# Shaping a nanobody for an acidic helical surface

A surface crowded with glutamate and aspartate is an awkward thing to bind. Its carboxylates are well hydrated, and a binder that covers them must make up for the water it displaces, while also fitting the leucines that lie among them. This is the problem posed by a largely helical site on a winged helix-turn-helix transcriptional regulator from Halobacteria.

Target sequence: MVSEDVRKLVGRKRTLEILELLSEQGTLNYSEIEDTINSSSETISTALKLLVSHGLVQRIEQSSRNVQYESTESGKRFLDTLEEIERILSD

Starting nanobody (VHH): QVQLVESGGGLVQAEGSLRLSCLVSGDARLRLVMGWYRQAPGKQREFVARIARYLGIKYADSVRGRFTISKDNSKKTLYLQMGSLQPEDTAVYYCRLFWRGEYWGQGTQVTVSS

Predicted structure:
């Protein structure tokens, strides 16, 4: 059975876009993510919280004014697995 | 292990066309995000184009409308179709895979004569 958490992760375009962006760019702060993702700040913030809560993205607070995000090993594996699923559906 | 092998570079006259290829070997799966970068003599490596499943396709402003990125999953190959080439496009072109580290090809030289 597919959990509600899995449905939220794969069913929200912004979570996948953010995860993919971090895979491409490495470590980014919130403003850099917001500048790239064409969505409201609330939607981006909600997606980031979801990704961090599931360990797919790591929030790194280097100082009170320097918070950054990057994909984790699990986040990279999540995207790899999604690519495999997409290939199966295209066969 | 993953290997990237570029081909298709060469000498071409201004306004000409070339198609670059990047064959992905080793781990057979083509990854979600792949791209092309280039480096002219004395300059830093710069972004050219990227293709991604969710983020889509992005081009550097300098090549938009002239270059087309694509991939063929069955052949495990990334392409860059370059049209309306100018001398400023002269560079070594690199294929890049965005997956768990730095995966770059060896590069292929493109030289555009005026």
């Amino acid at each position: 059975m597919v959990s509600e958490d899995v449905r939220k992760l794969v069913g929200r375009k912004r979570t996948l876009e953010i995860l993919e962006l971090l895979s491409e760019q490495g470590t980014l702060n919130y403003s850099e993510i917001e500048d790239t993702i064409n969505s409201s700040s609330e939607t981006i913030s909600t997606a980031l919280k979801l990704l961090v809560s599931h360990g797919l993205v790591q929030r790194i607070e280097q100082s009170s004014r320097n918070v950054q995000y990057e994909s984790t090993e699990s986040g990279k594996r999540f995207l790899d697995t999604l690519e495999e699923i997409e290939r199966i559906l295209s066969d | 292990q993953v290997q990237l092998v570029e081909s298709g570079g060469g000498l071409v006259q201004a306004e000409g066309s070339l198609r670059l290829s990047c064959l992905v070997s080793g781990d057979a799966r083509l990854r979600l995000v792949m791209g092309w970068y280039r480096q002219a003599p004395g300059k830093q490596r710069e972004f050219v184009a990227r293709i991604a499943r969710y983020l889509g396709i992005k081009y550097a402003d300098s090549v938009r409308g002239r270059f087309t990125i694509s991939k063929d999953n069955s052949k495990k190959t990334l392409y860059l179709q370059m049209g309306s080439l100018q001398p400023e496009d002269t560079a070594v072109y690199y294929c890049r895979l965005f997956w768990r580290g730095e995966y770059w090809g060896q590069g292929t030289q493109v030289t555009v004569s005026s």

All structures here are computed, and every verdict on binding is a prediction from those models, not a measurement. Residues are numbered sequentially along each chain, not by an antibody scheme. Changes are always in the binder, and each candidate is built on and compared with the best design so far.

## W99Y

W99Y is predicted to leave binding about the same. In CDR3, Trp99 lies against the target's Asp80 and hydrogen-bonds to it. Tyrosine keeps the packing without the bond, which suggests that the bond adds little here. The starting design stays.

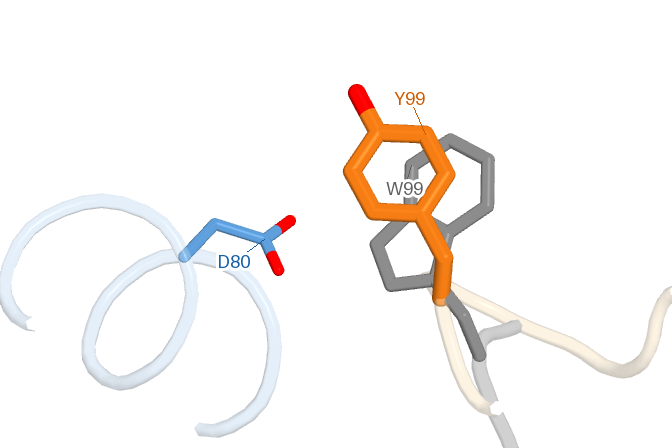
W99Y beside target Asp80, with the old side chain gray, the new one orange and target residues blue. Dashes in these pictures mark polar contacts in a single prediction; the text counts only contacts that most of the models share.

## R29S/R31G/W99Y

R29S/R31G/W99Y outperforms the starting design in silico. In CDR1, Arg29 gives up a salt bridge to target Glu84 for a serine that only grazes the surface, while position 31 brushes target Glu83 both before and after. Tyr99 again rests on target Asp80, and the binder's Phe98 gains contact with target Ser23.

Since W99Y alone is neutral, the CDR1 changes probably matter, separately or in combination. All three are carried forward.

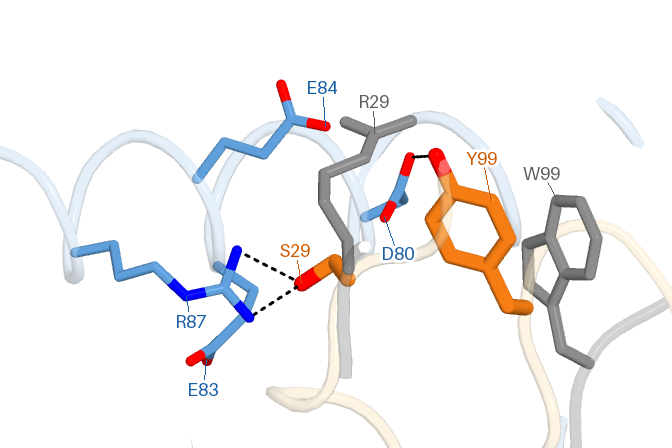
W99Y and R29S with target Asp80, Glu83, Glu84 and Arg87.

## R53I/Y54D/F98W

R53I/Y54D/F98W is predicted to bind far more weakly, and no reliable complex emerges. In CDR2, Arg53 forms a salt bridge with target Glu83, and Tyr54 lies across target Leu16, Glu17, Glu20, Leu79 and Leu82. Isoleucine cannot make that bridge, and aspartate would bring negative charge to a patch of leucines and glutamates. Tryptophan also enlarges the ring that meets target Ser23 and Lys76. Any of these could be responsible, and none is kept.

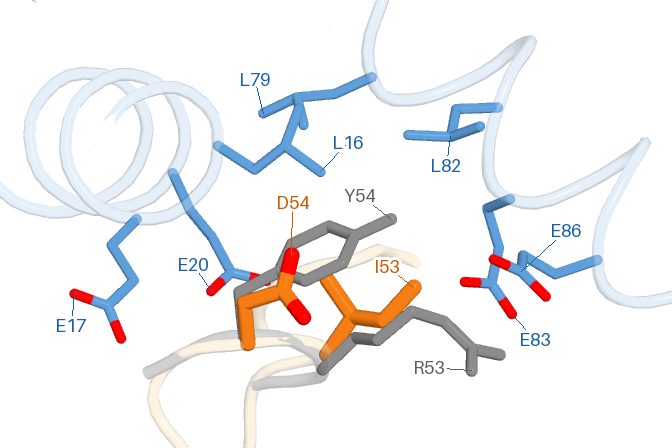
Y54D and R53I laid onto the earlier pose, near target Leu16, Glu17, Glu20, Leu79 and Glu83.

## S29N/L30D/Y99K

With S29N/L30D/Y99K, the candidate underperforms severely in silico and has no dependable placement. Ser29 and Leu30 make only glancing contacts, whereas Tyr99 sits on target Asp80. Lysine offers a complementary charge but no flat ring, and Asp30 adds a carboxylate near an acidic surface. The effects cannot be separated, and the candidate is dropped.

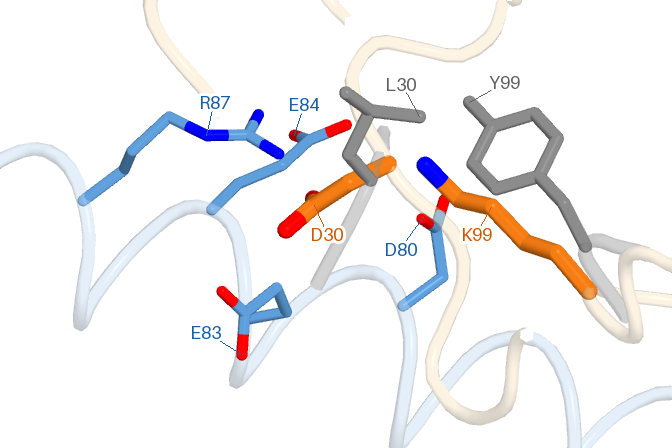
Y99K and L30D laid onto the earlier pose, with target Asp80, Glu83, Glu84 and Arg87.

## L32I/R53G/Y54T

L32I/R53G/Y54T is predicted to impair binding greatly, leaving the binder's position uncertain. Isoleucine reshapes the side chain that meets target Leu79, glycine removes the bridge to target Glu83, and threonine is too short to cover what Tyr54 covers. Both candidates that replace Arg53 and Tyr54 fare badly, which points to this pair without isolating either. These changes are discarded.

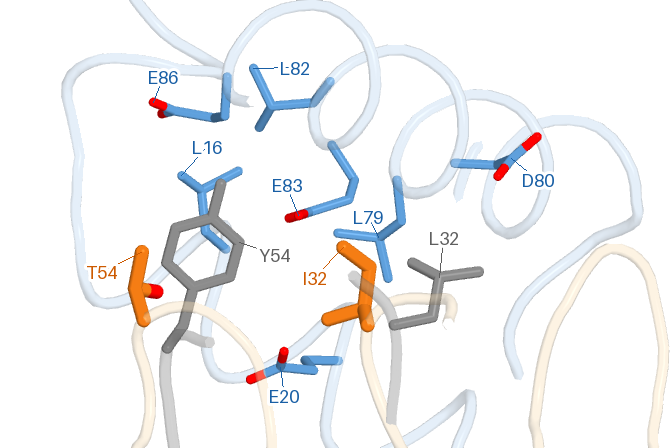
Y54T and L32I laid onto the earlier pose, near target Leu16, Glu20, Leu79 and Leu82.

## M34V

M34V is predicted to improve binding. Neither methionine nor valine at this CDR1 position makes lasting contact with the target, but the binder's Ser29 gains a hydrogen bond to target Glu83. Position 34 usually faces into a nanobody's core, so valine may act by adjusting how the loop sits. It joins the best design so far.

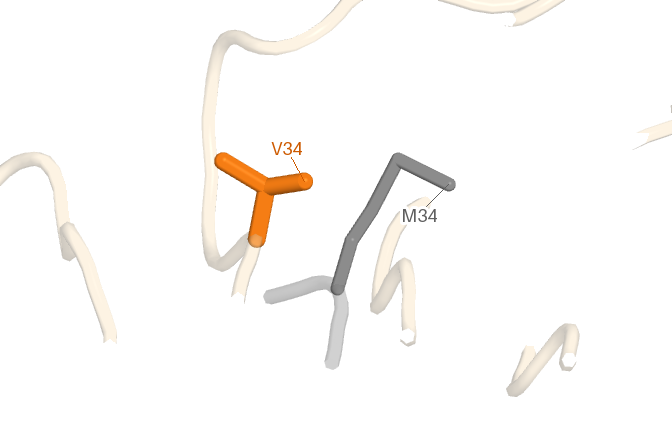
M34V, with no target residue close enough to be drawn.

## F98I

Predicted binding is much weaker with F98I, for which no credible complex is found. Phe98 in CDR3 lies against target Ser23. Isoleucine is also hydrophobic, but it branches close to the backbone and lacks the ring's reach, so shape seems to matter here. Phenylalanine stays.

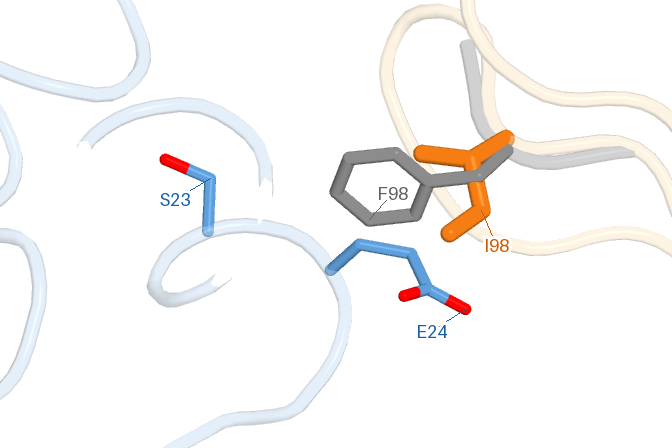
F98I laid onto the earlier pose, beside target Ser23 and Glu24.

## R100G

R100G underperforms in silico. Arg100 in CDR3 packs against target Asp80 and pairs with target Glu84, whereas glycine offers only a backbone hydrogen bond to Asp80. Elsewhere, the binder loses the hydrogen bonds from Ser29 to target Glu83 and from Tyr99 to target Arg87, along with Tyr54's contact with target Leu79. Removing the side chain may loosen the loop and shift the whole interface. The change is not kept.

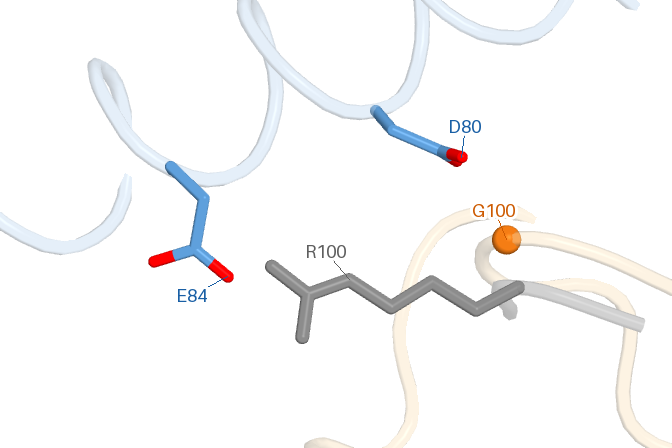
R100G beside target Asp80 and Glu84.

## L32Y/E102D

The L32Y/E102D candidate is predicted to bind more tightly. Leu32 by now only skims the target, while the larger tyrosine settles on target Leu79 and Asp80. The binder's Arg50 also gains packing against target Glu24. Position 102 in CDR3 has no persistent contact with either side chain, making Tyr32 the likelier contributor, though it is not tested alone. Both changes are carried forward.

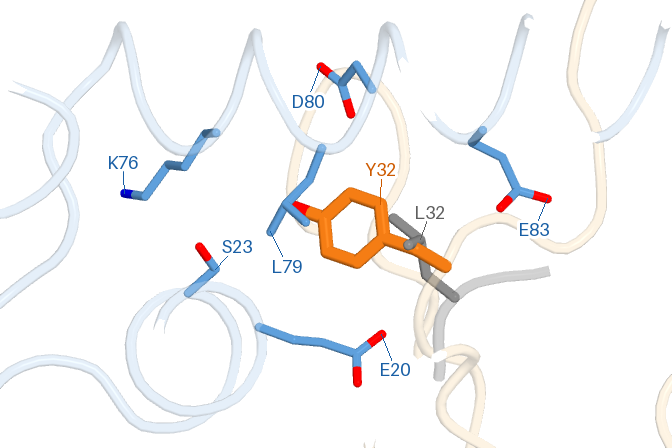
L32Y among target residues including Leu79, Asp80 and Glu83.

## G31R/Y99W

G31R/Y99W is predicted to impair binding severely, with no trustworthy binding mode. Gly31 lightly touches target Glu83, and Tyr99 now rests on target Glu83 and Glu84, hydrogen-bonding to the latter. Both changes restore starting residues, yet the interface has shifted since then and may no longer accommodate their bulk. Gly31 and Tyr99 remain.

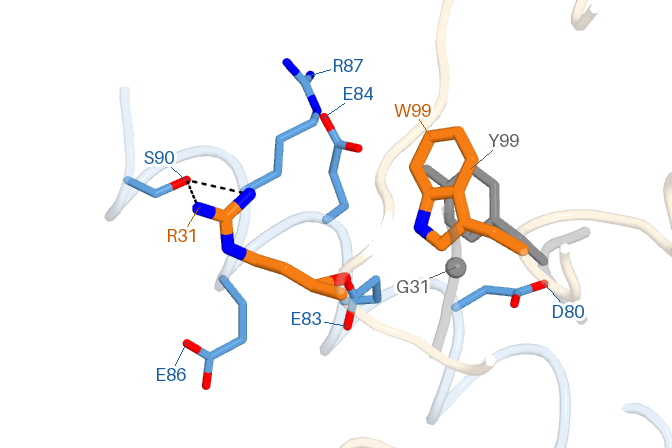
Y99W and G31R with target Asp80, Glu83, Glu84 and Arg87.

## R96G

R96G falls far behind the best design so far in silico. Arg96, at the base of CDR3, only brushes target Glu24, and glycine makes no stable contact. The binder's Tyr54 trades target Leu79 for Leu82, Tyr99 loses its hold on target Glu83 and Glu84, and Arg100 comes close to the like-charged target Arg77. A new hydrogen bond from binder Tyr37 to target Glu24 does not compensate. Arg96 may support the loop's shape, and it is retained.

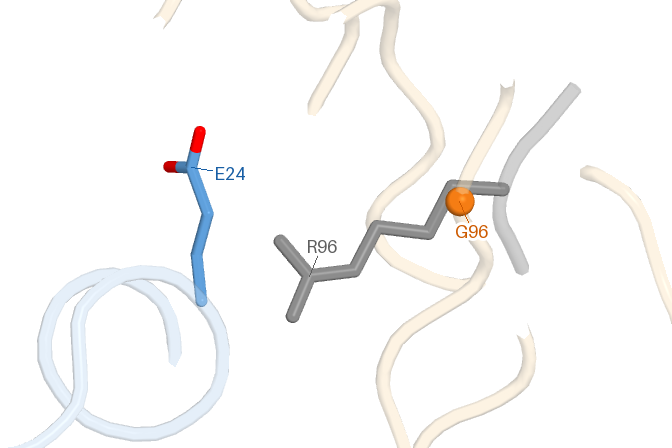
R96G near target Glu24.

## R96N

R96N is likewise predicted to bind far more weakly, this time without a well-defined complex. Asparagine is polar, but shorter than arginine and uncharged. The faint contact with target Glu24 explains neither result at this position, so arginine's length or charge may act indirectly. Arg96 stays.

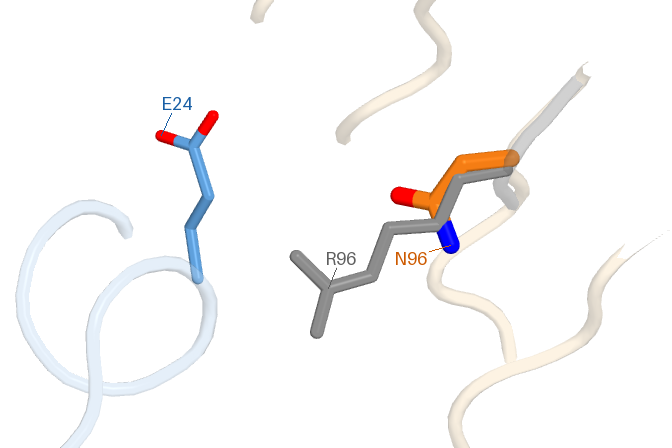
R96N laid onto the earlier pose, near target Glu24.

## Y32F/R50P/L55P

Y32F/R50P/L55P underperforms heavily in silico and cannot be placed with confidence. Phenylalanine removes the hydroxyl from the ring lying on target Leu79 and Asp80. In CDR2, Arg50 forms a salt bridge with target Glu24, while Leu55 touches target Glu17 and Leu21 and hydrogen-bonds through its backbone to target Glu20. Proline lacks an amide hydrogen and constrains the chain, so the prolines are plausible culprits. Nothing is carried forward.

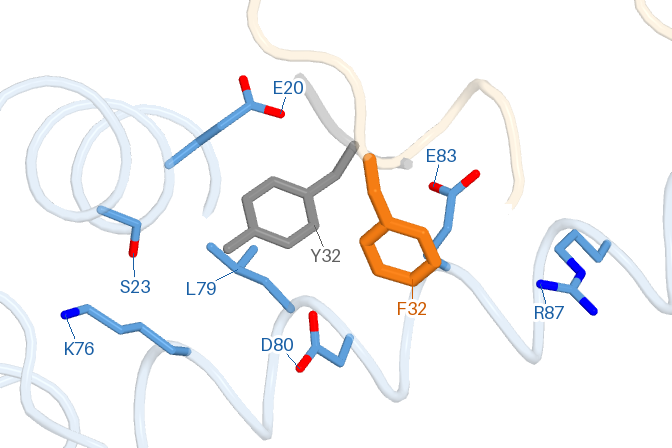
Y32F laid onto the earlier pose, near target Leu79, Asp80 and Glu83.

## R50W/F98L/R100I

R50W/F98L/R100I is predicted to impair binding. Trp50 spreads over target Leu21, Glu24 and Gln25 but forfeits the salt bridge to Glu24. Leu98 keeps contact with target Glu24 and loses Ser23. Ile100 retains the packing and backbone bond to target Asp80, without the bridge to Glu84. New contacts elsewhere, including binder Ala52 on target Glu20, fail to make up the difference. No single change can be blamed, and all are set aside.

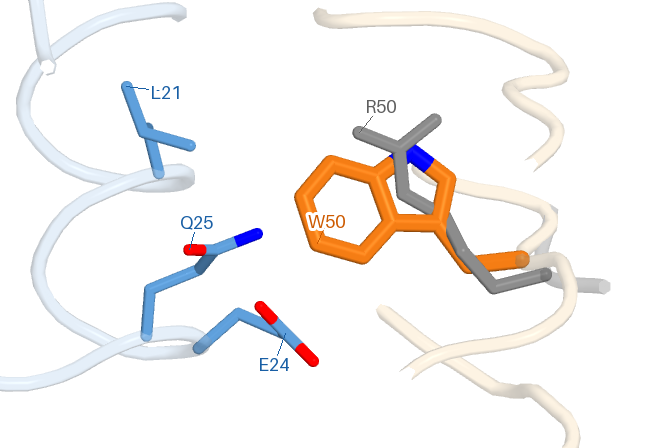
R50W with target Leu21, Glu24 and Gln25.

## R100L

On its own, R100L is predicted to improve binding. Leucine preserves the packing and backbone hydrogen bond to target Asp80 and gives up the salt bridge to target Glu84. Taken with the glycine result, this suggests that the position needs bulk more than charge. An exposed salt bridge may barely repay the cost of desolvating and ordering an arginine. Leu100 is kept.

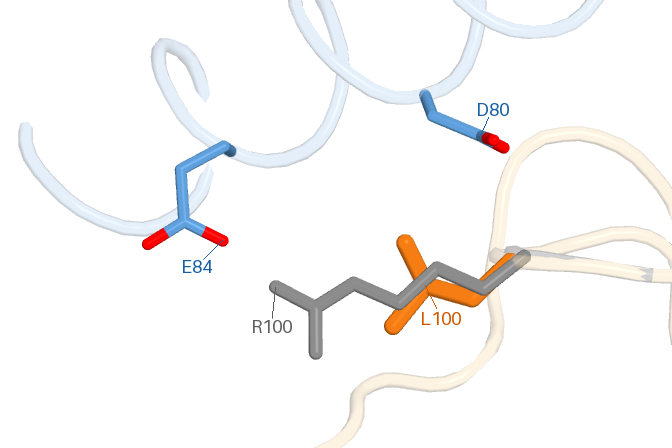
R100L beside target Asp80 and Glu84.

## Y32H

Y32H brings a large drop in predicted binding. Tyr32 now lies on target Leu79 and Glu83. Histidine keeps Leu79 and adds a hydrogen bond to target Glu20, but loses the packing on Glu83, while binder Tyr99 gains packing on target Glu84. The smaller, more polar ring may cover this spot less well, though the contacts hardly explain so large a loss. Tyrosine stays.

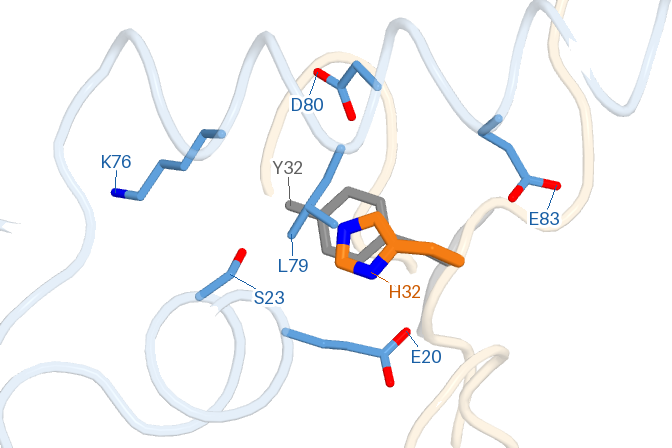
Y32H among target residues including Glu20, Leu79 and Glu83.

## The final design

The best design overall carries R29S/R31G/L32Y/M34V/W99Y/R100L/E102D. It is predicted to bind far more tightly than the starting nanobody, with a confidently modeled interface.

Final sequence: QVQLVESGGGLVQAEGSLRLSCLVSGDASLGYVVGWYRQAPGKQREFVARIARYLGIKYADSVRGRFTISKDNSKKTLYLQMGSLQPEDTAVYYCRLFYLGDYWGQGTQVTVSS

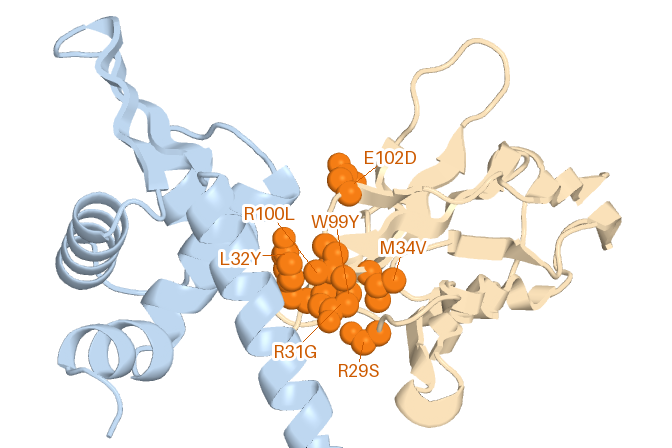
The final complex, with the target pale blue, the binder pale orange and side chains that differ from the start as orange spheres.

## What this target wants from a binder

The predictions favor broad side chains laid over the target's leucines and neighboring acidic residues. On the binder, Tyr32 covers target Leu79 and Glu83, Tyr54 spans target Leu16, Glu17, Glu20 and Leu79, and Phe98 meets target Ser23 and Glu24. Tyr99 rests on target Asp80 and Glu83 and hydrogen-bonds to Glu84. Aliphatic residues complete the fit, with Val33 on target Glu20 and Glu24, Leu55 reaching target Leu21, and Leu100 on target Asp80.

Backbone hydrogen bonds run from binder positions 53 to 55 to target Glu20, and from position 100 to target Asp80. Positive charge is favored only selectively. Arg50 and Arg53 pair with target Glu24 and Glu83, although neither is tested alone, and Arg96 matters despite scant contact. The favored design does without arginine at 29, 31 and 100, and has valine at 34, away from the interface.

The models argue against histidine at 32, isoleucine at 98, glycine at 100 and glycine or asparagine at 96. Less directly, they discourage prolines in CDR2 and small or acidic replacements for Tyr54. Even on this acidic surface, a close fit appears to count for more than the number of salt bridges.